Nanobody substitutions against an Asp23/Gls24 family protein

This site on an actinomycete Asp23/Gls24 family envelope stress response protein posed a mixed chemical problem. Its helices set aromatic and aliphatic side chains among charged ones, beside arginine-rich loops, so a binder had to cover nonpolar surface without leaving buried charges unpaired. All structures and binding outcomes here were computed, and none was measured in an assay.

Target sequence: MPDTVVARIAARAAREALSRRGDGSPPRPGLGAPRATATVHNGSARLGVSLGLPYPVDIAGTCGEIRHYVADRVSYLTGMRVDTITVSVRRLVPDVSPRRGRVR

Starting nanobody, numbered sequentially along the chain: EVQLVESGGGVVQPGGSLRLSCAASGFNLRFYAMYWYRQAAGIERELIARIRGYENTYYVDSVKGRFTISRDNSENTMYLQMNSLRAEDTGLYYCAKGDFLYSEPESFIWGQGTLVTVSS

In the starting model, binder Phe31, Phe100 and Leu101 gathered around target Tyr69. Binder Arg30 formed a salt bridge with target Asp72, while binder Arg52, Asn56 and Tyr102 engaged target Glu65. Each trial began from the best design so far, called the baseline.

Trial 1 combined Tyr58Gln, Leu101Asp and Pro105Phe, and predicted binding was much weaker. Binder Tyr58 had rested against target Arg104, and Leu101 in CDR3 against target Ala17, Glu65 and Tyr69, whereas Pro105 had no stable contact. The variant could not be placed reliably. A carboxylate beside target Glu65 was a plausible liability, though the three effects could not be separated.

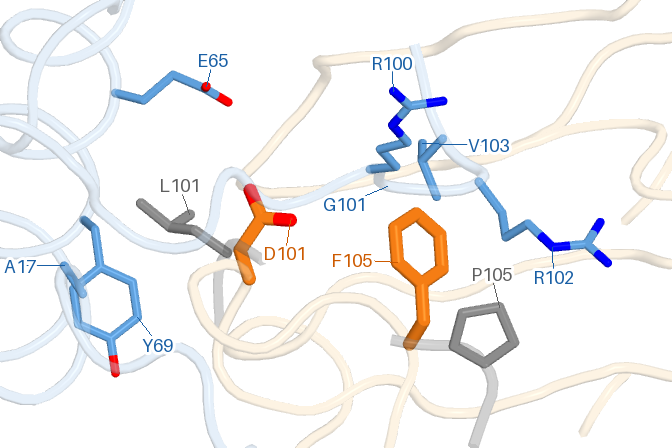
Leu101Asp and Pro105Phe overlaid on the earlier pose near target Glu65, Tyr69 and Val103, with old side chains gray, new ones orange and target residues blue. Each close-up shows one of several predicted models, with close polar atoms joined by dashes; the text follows the consensus of the predictions, so the two can differ.

Trial 2, with Phe31Tyr, Tyr58Ala and Leu101Phe, was predicted to be highly deleterious. It added a hydroxyl to the CDR1 ring lying on the target helix, removed the CDR2 ring touching target Arg104, and enlarged a CDR3 contact. No dependable pose emerged to show which mattered.

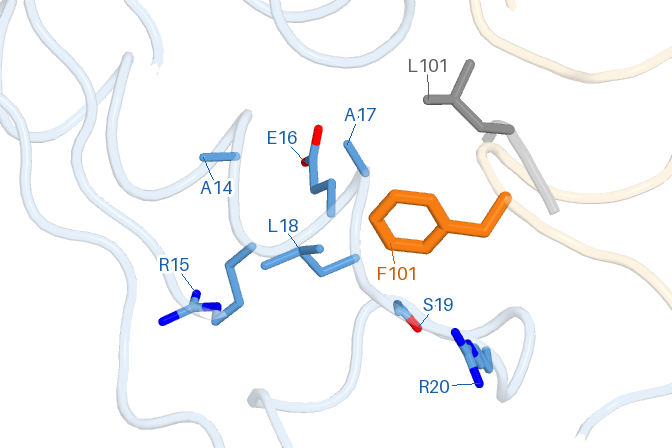
Leu101Phe overlaid on the earlier pose, with target Ala14 through Arg20.

In trial 3, Leu101Phe alone was predicted to boost binding greatly. The pose shifted, and the ring kept target Ala17 and Glu65, left Tyr69, and reached Leu18, Thr62 and Ile66. Binder Phe100 moved from target Glu16 to Ala17, and binder Tyr102 gained target Pro54. Broader nonpolar packing probably explained the gain, and the loss in trial 2 evidently involved one or both of its other substitutions. This variant became the baseline.

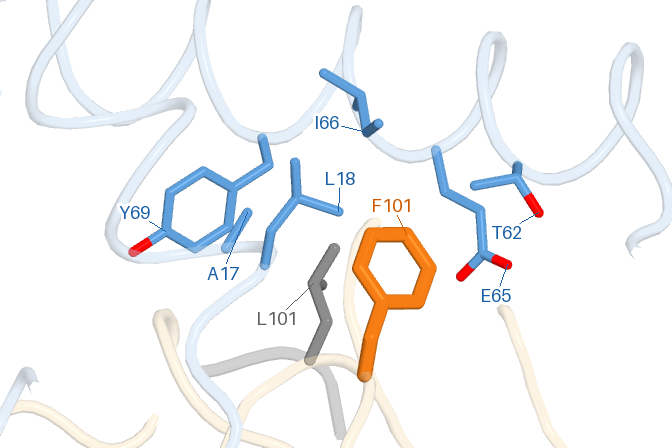
Leu101Phe among target Ala17, Leu18, Thr62, Glu65, Ile66 and Tyr69.

Trial 4 paired Arg50Lys with Phe100Lys, and predicted binding was sharply reduced. Arg50 in CDR2 had lain against target Arg104 and hydrogen-bonded to its backbone, while binder Phe100 had covered target Ala17 and Tyr69. The new pose was uncertain, but shortening a hydrogen-bond donor and putting a charge on a nonpolar patch could both have been costly.

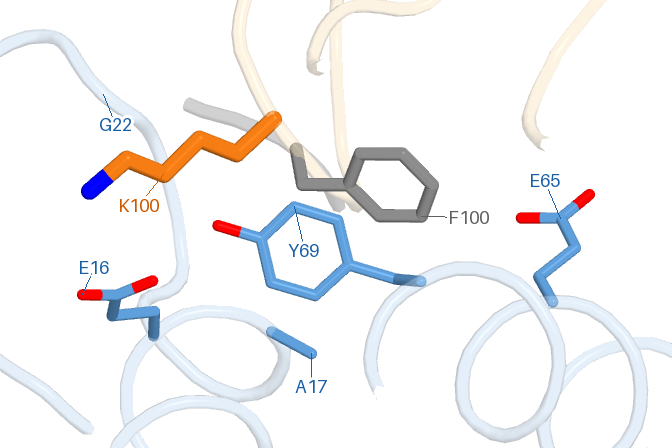
Phe100Lys with target Glu16, Ala17, Glu65 and Tyr69.

Arg50Phe and Glu104Met, in trial 5, were predicted to be severely damaging. A phenyl ring could not supply the hydrogen bond made by binder Arg50, and binder Glu104 had only grazed target Arg100. Without a credible model of the complex, neither substitution could be singled out.

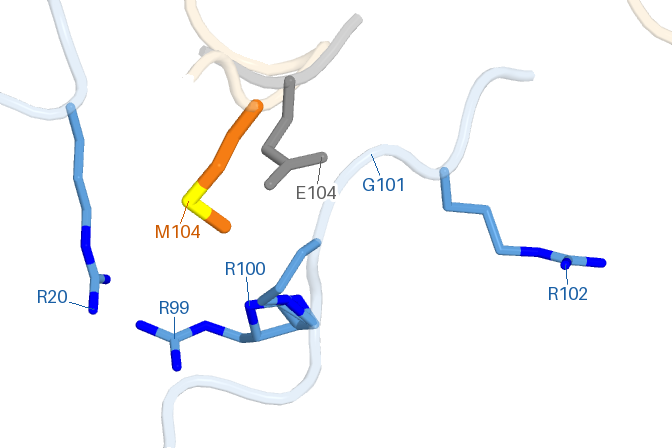
Binder Glu104Met with target Arg20 and Arg99 through Arg102.

Trial 6 introduced Asn56Gln and Phe108Ile, which together were predicted to diminish binding greatly. Asn56 in CDR2 had hydrogen-bonded to target Glu65, and Phe108 in CDR3 had leaned on target Val103. Both replacements kept their chemical class, so reach or shape may have mattered, although the variant's placement was unresolved.

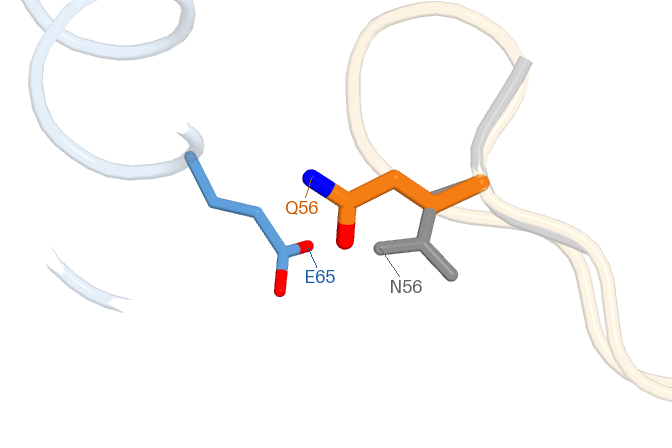
Asn56Gln overlaid on the earlier pose beside target Glu65.

With Arg50Trp and Ser103Ala in trial 7, predicted binding was far weaker. The pair removed the arginine that held target Arg104 and the hydroxyl of a serine that only brushed target Arg102 and Val103. No convincing pose was found, leaving each substitution's share unknown.

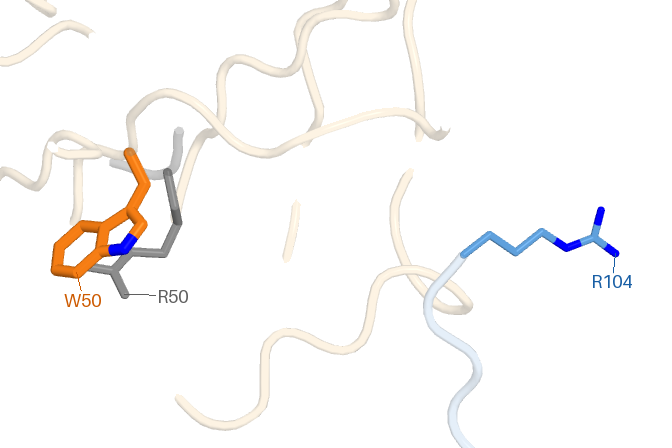
Arg50Trp beside target Arg104.

Trial 8 made Tyr54Leu and Phe101Leu, and predicted binding was improved. In CDR2, Tyr54 had lacked a steady contact in the baseline, whereas leucine settled against target His68. The restored binder Leu101 touched only target Glu65 and Ile66, but binder Asp99, Phe100 and Glu104 gained contacts with target Ser19, Glu65 and Arg20, respectively. This new baseline differed from the start only by Tyr54Leu, so that substitution accounted for its advantage over the start, perhaps because leucine fitted the histidine better.

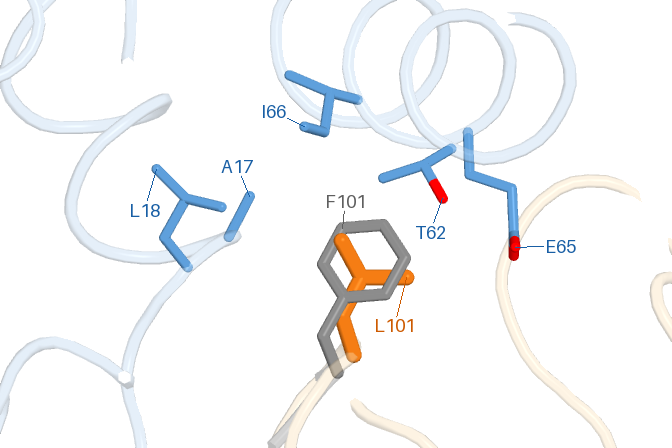
Phe101Leu with target Ala17, Leu18, Thr62, Glu65 and Ile66.

Trial 9 brought together Arg50Leu, Asp99Glu and Ser103Met and was predicted to be strongly deleterious. Binder Leu50 lost hold of target Arg104, and binder Met103 barely reached target Val103, with which the serine had shared a backbone-to-backbone hydrogen bond. Binder Tyr35 and Tyr58 also left this C-terminal tail. Glu99 in CDR3 stayed on the target loop, keeping the hydrogen bond to the backbone of Gly22 but not Arg21. Release of the tail may have contributed to the loss.

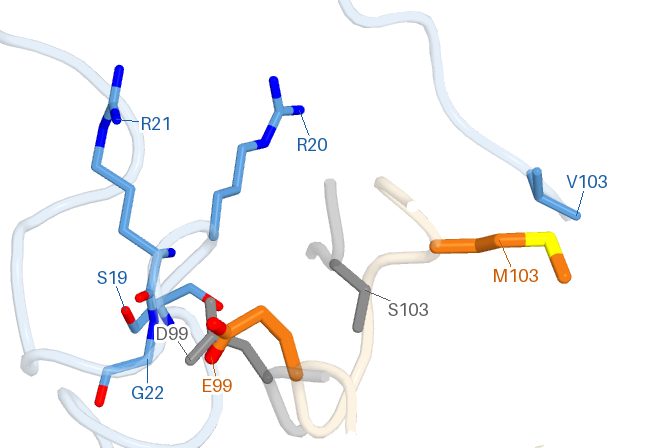
Asp99Glu and Ser103Met with target Ser19 through Gly22 and Val103.

Leu54Gly, in trial 10, was predicted to diminish binding. Glycine scarcely touched target His68, where leucine had packed, which supported a role for a nonpolar side chain here. Added flexibility in CDR2 may also have carried a cost.

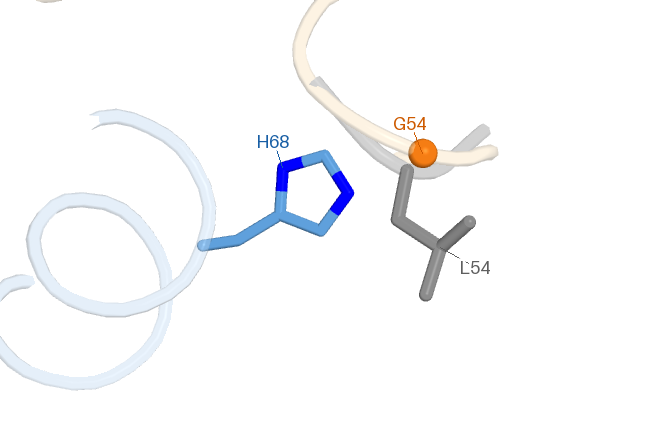
Leu54Gly beside target His68.

Trial 11 tested Arg30Lys in CDR1, and predicted binding was weaker. Lysine preserved the salt bridge to target Asp72, but nearby binder Asn28 lost its hydrogen bond to target Tyr76. Arginine's reach and shape may therefore have helped position the loop in a way that charge alone did not.

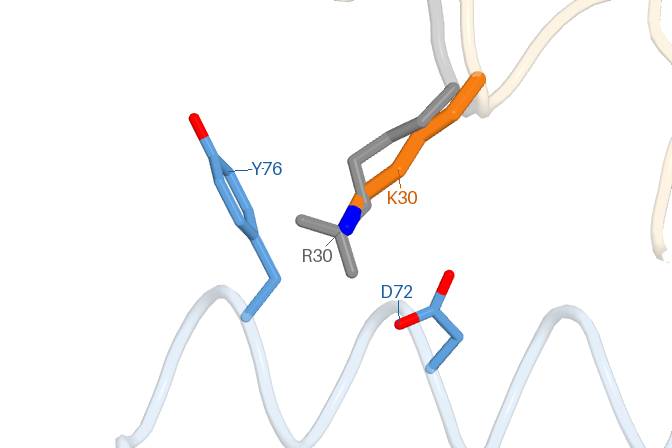
Arg30Lys with target Asp72 and Tyr76.

In trial 12, Phe100Ala was predicted to be very damaging. The ring had spanned target Ala17, Glu65 and Tyr69, linking two helical stretches, and without it the nanobody had no well-defined placement. A methyl group was presumably too small to cover that surface.

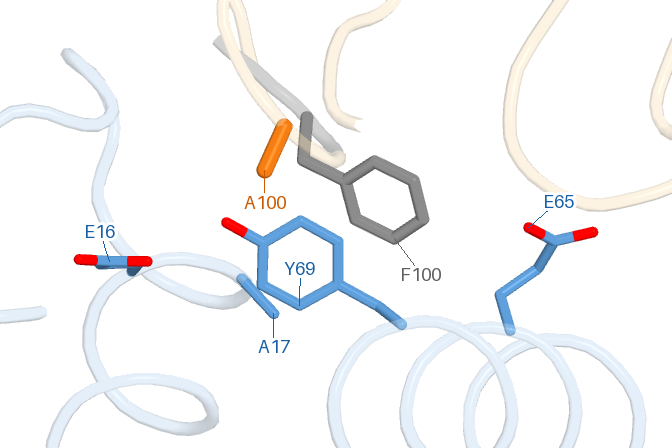
Phe100Ala with target Glu16, Ala17, Glu65 and Tyr69.

Trial 13 examined Phe31Tyr alone, and predicted binding was greatly reduced. Phenylalanine had nestled among target Tyr69, Asp72, Arg73 and Tyr76. The variant gave no trustworthy pose, suggesting that the added hydroxyl lacked either room or a hydrogen-bond partner. The same substitution could have contributed to the loss in trial 2.

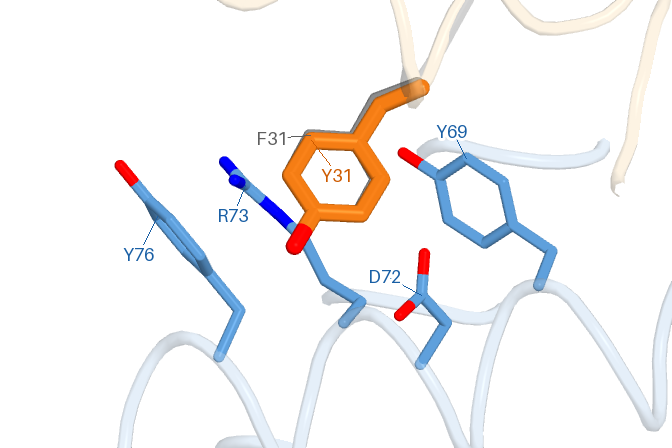
Phe31Tyr overlaid on the earlier pose among target Tyr69, Asp72, Arg73 and Tyr76.

Asp99His, in trial 14, was predicted to be highly deleterious. Aspartate had lain along target Ser19, Arg20 and Arg21 and hydrogen-bonded to the backbone of Arg21 and Gly22. The variant's pose was indeterminate, but a bulkier, mostly neutral ring probably suited this basic loop less well than a carboxylate.

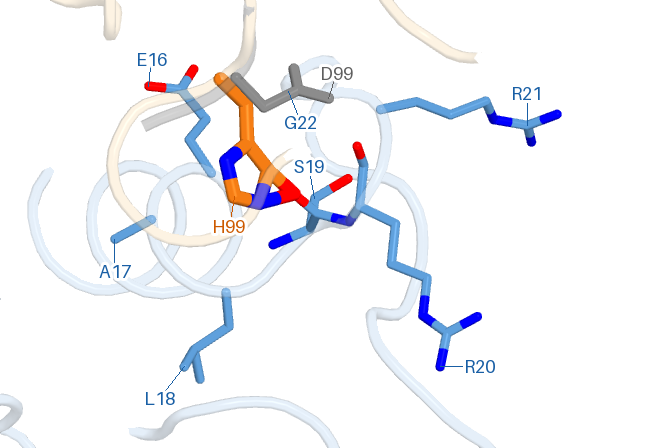
Asp99His with target Glu16 through Gly22.

Trial 15 made Arg50Gln, and predicted binding was much weaker. Glutamine kept neither the hydrogen bond nor the packing with target Arg104. Binder Tyr58 also lost that residue, and binder Tyr35 and Phe108 lost target Val103. In this baseline, the arginine seemed to secure a wider set of tail contacts.

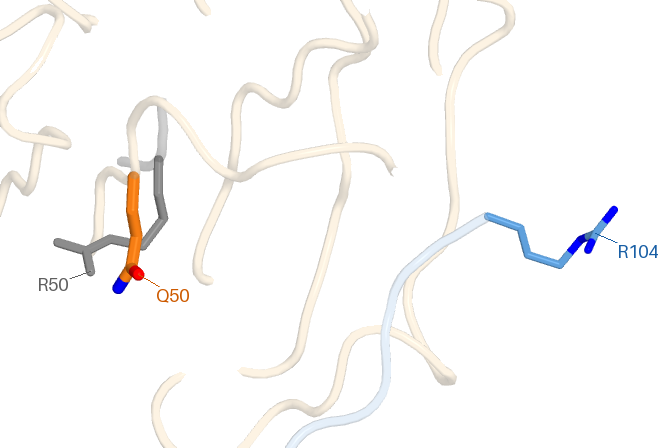
Arg50Gln beside target Arg104.

In trial 16, Arg50Lys alone was predicted to diminish binding steeply. Lysine made no lasting target contact, and binder Tyr35 and Tyr58 again parted from the tail. Positive charge was thus insufficient, and holding the tail probably depended on arginine's length and hydrogen-bonding geometry.

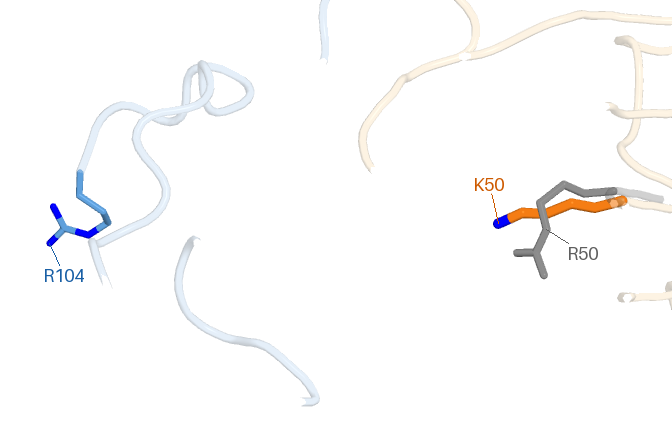
Arg50Lys beside target Arg104.

Trial 17 combined Asn28Val, Arg50Trp and Asp99Glu, and the set was predicted to be beneficial. Val28 in CDR1 exchanged a hydrogen bond to target Tyr76 for packing against it, and binder Arg30 added packing to its salt bridge with target Asp72. Binder Glu99 lay along target Ser19 through Gly22 without aspartate's hydrogen bonds. Binder Trp50 had no steady target contact, and binder Tyr35, Tyr58 and Pro105 lost the tail. Closer CDR1 packing may have offset these losses, but the contacts did not fully explain the gain, and no substitution was isolated. All three were carried forward.

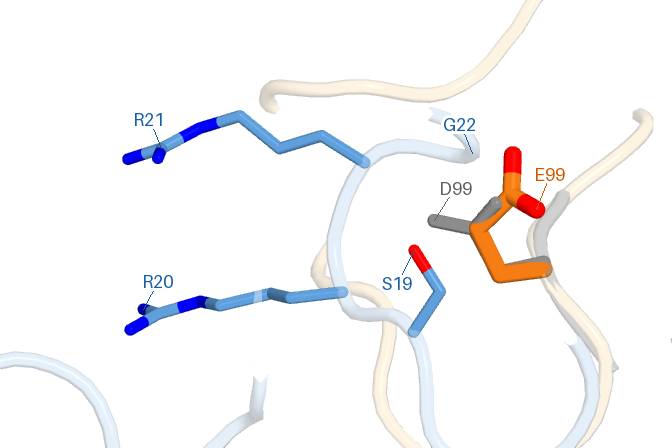
Asp99Glu with target Ser19, Arg20, Arg21 and Gly22.

The best design overall came from trial 17 and carried Asn28Val, Arg50Trp, Tyr54Leu and Asp99Glu. Its predicted binding was far stronger than that of the start, and its interface was modelled with confidence.

Final sequence: EVQLVESGGGVVQPGGSLRLSCAASGFVLRFYAMYWYRQAAGIERELIAWIRGLENTYYVDSVKGRFTISRDNSENTMYLQMNSLRAEDTGLYYCAKGEFLYSEPESFIWGQGTLVTVSS

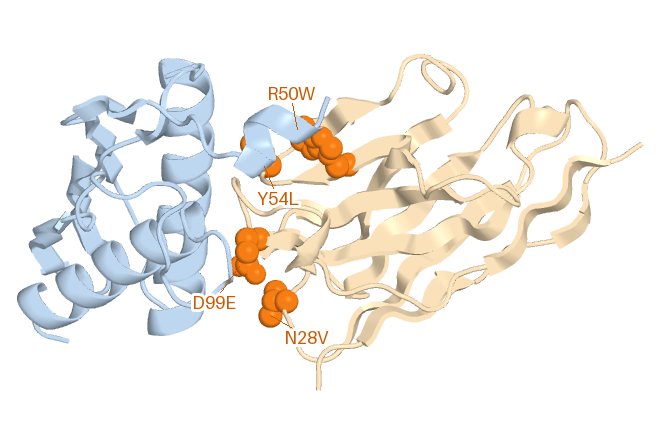
The whole final complex, with the target pale blue, the binder pale orange and side chains that differ from the start as orange spheres.

For this target, the predictions favored nonpolar packing on the helices, bordered by partners for their acidic residues. Binder Phe31 and Phe100 flanked target Tyr69, leucine at binder position 54 suited target His68, and leucine or phenylalanine at binder position 101 covered target Glu65 and Ile66. Arginine was preferred to lysine at binder position 30, opposite target Asp72. Binder Arg52 and Asn56 paired with target Glu65, and binder Tyr102 lay against target Leu18, Pro27, Pro54 and Arg100, although none of these three was varied alone. The best designs kept an acidic residue at binder position 99 against the basic loop, while Val28, Trp50 and Glu99 were supported only as a set.

The predictions argued against a hydroxyl on binder Phe31, truncation at binder positions 54 or 100, and histidine at 99. Charges at binder positions 100 and 101 were also suspect, though tested only in combinations. Replacing binder Arg50 was usually costly, yet the best design did without it, so its hold on the target's tail appeared worth keeping unless accompanying changes made up for the loss.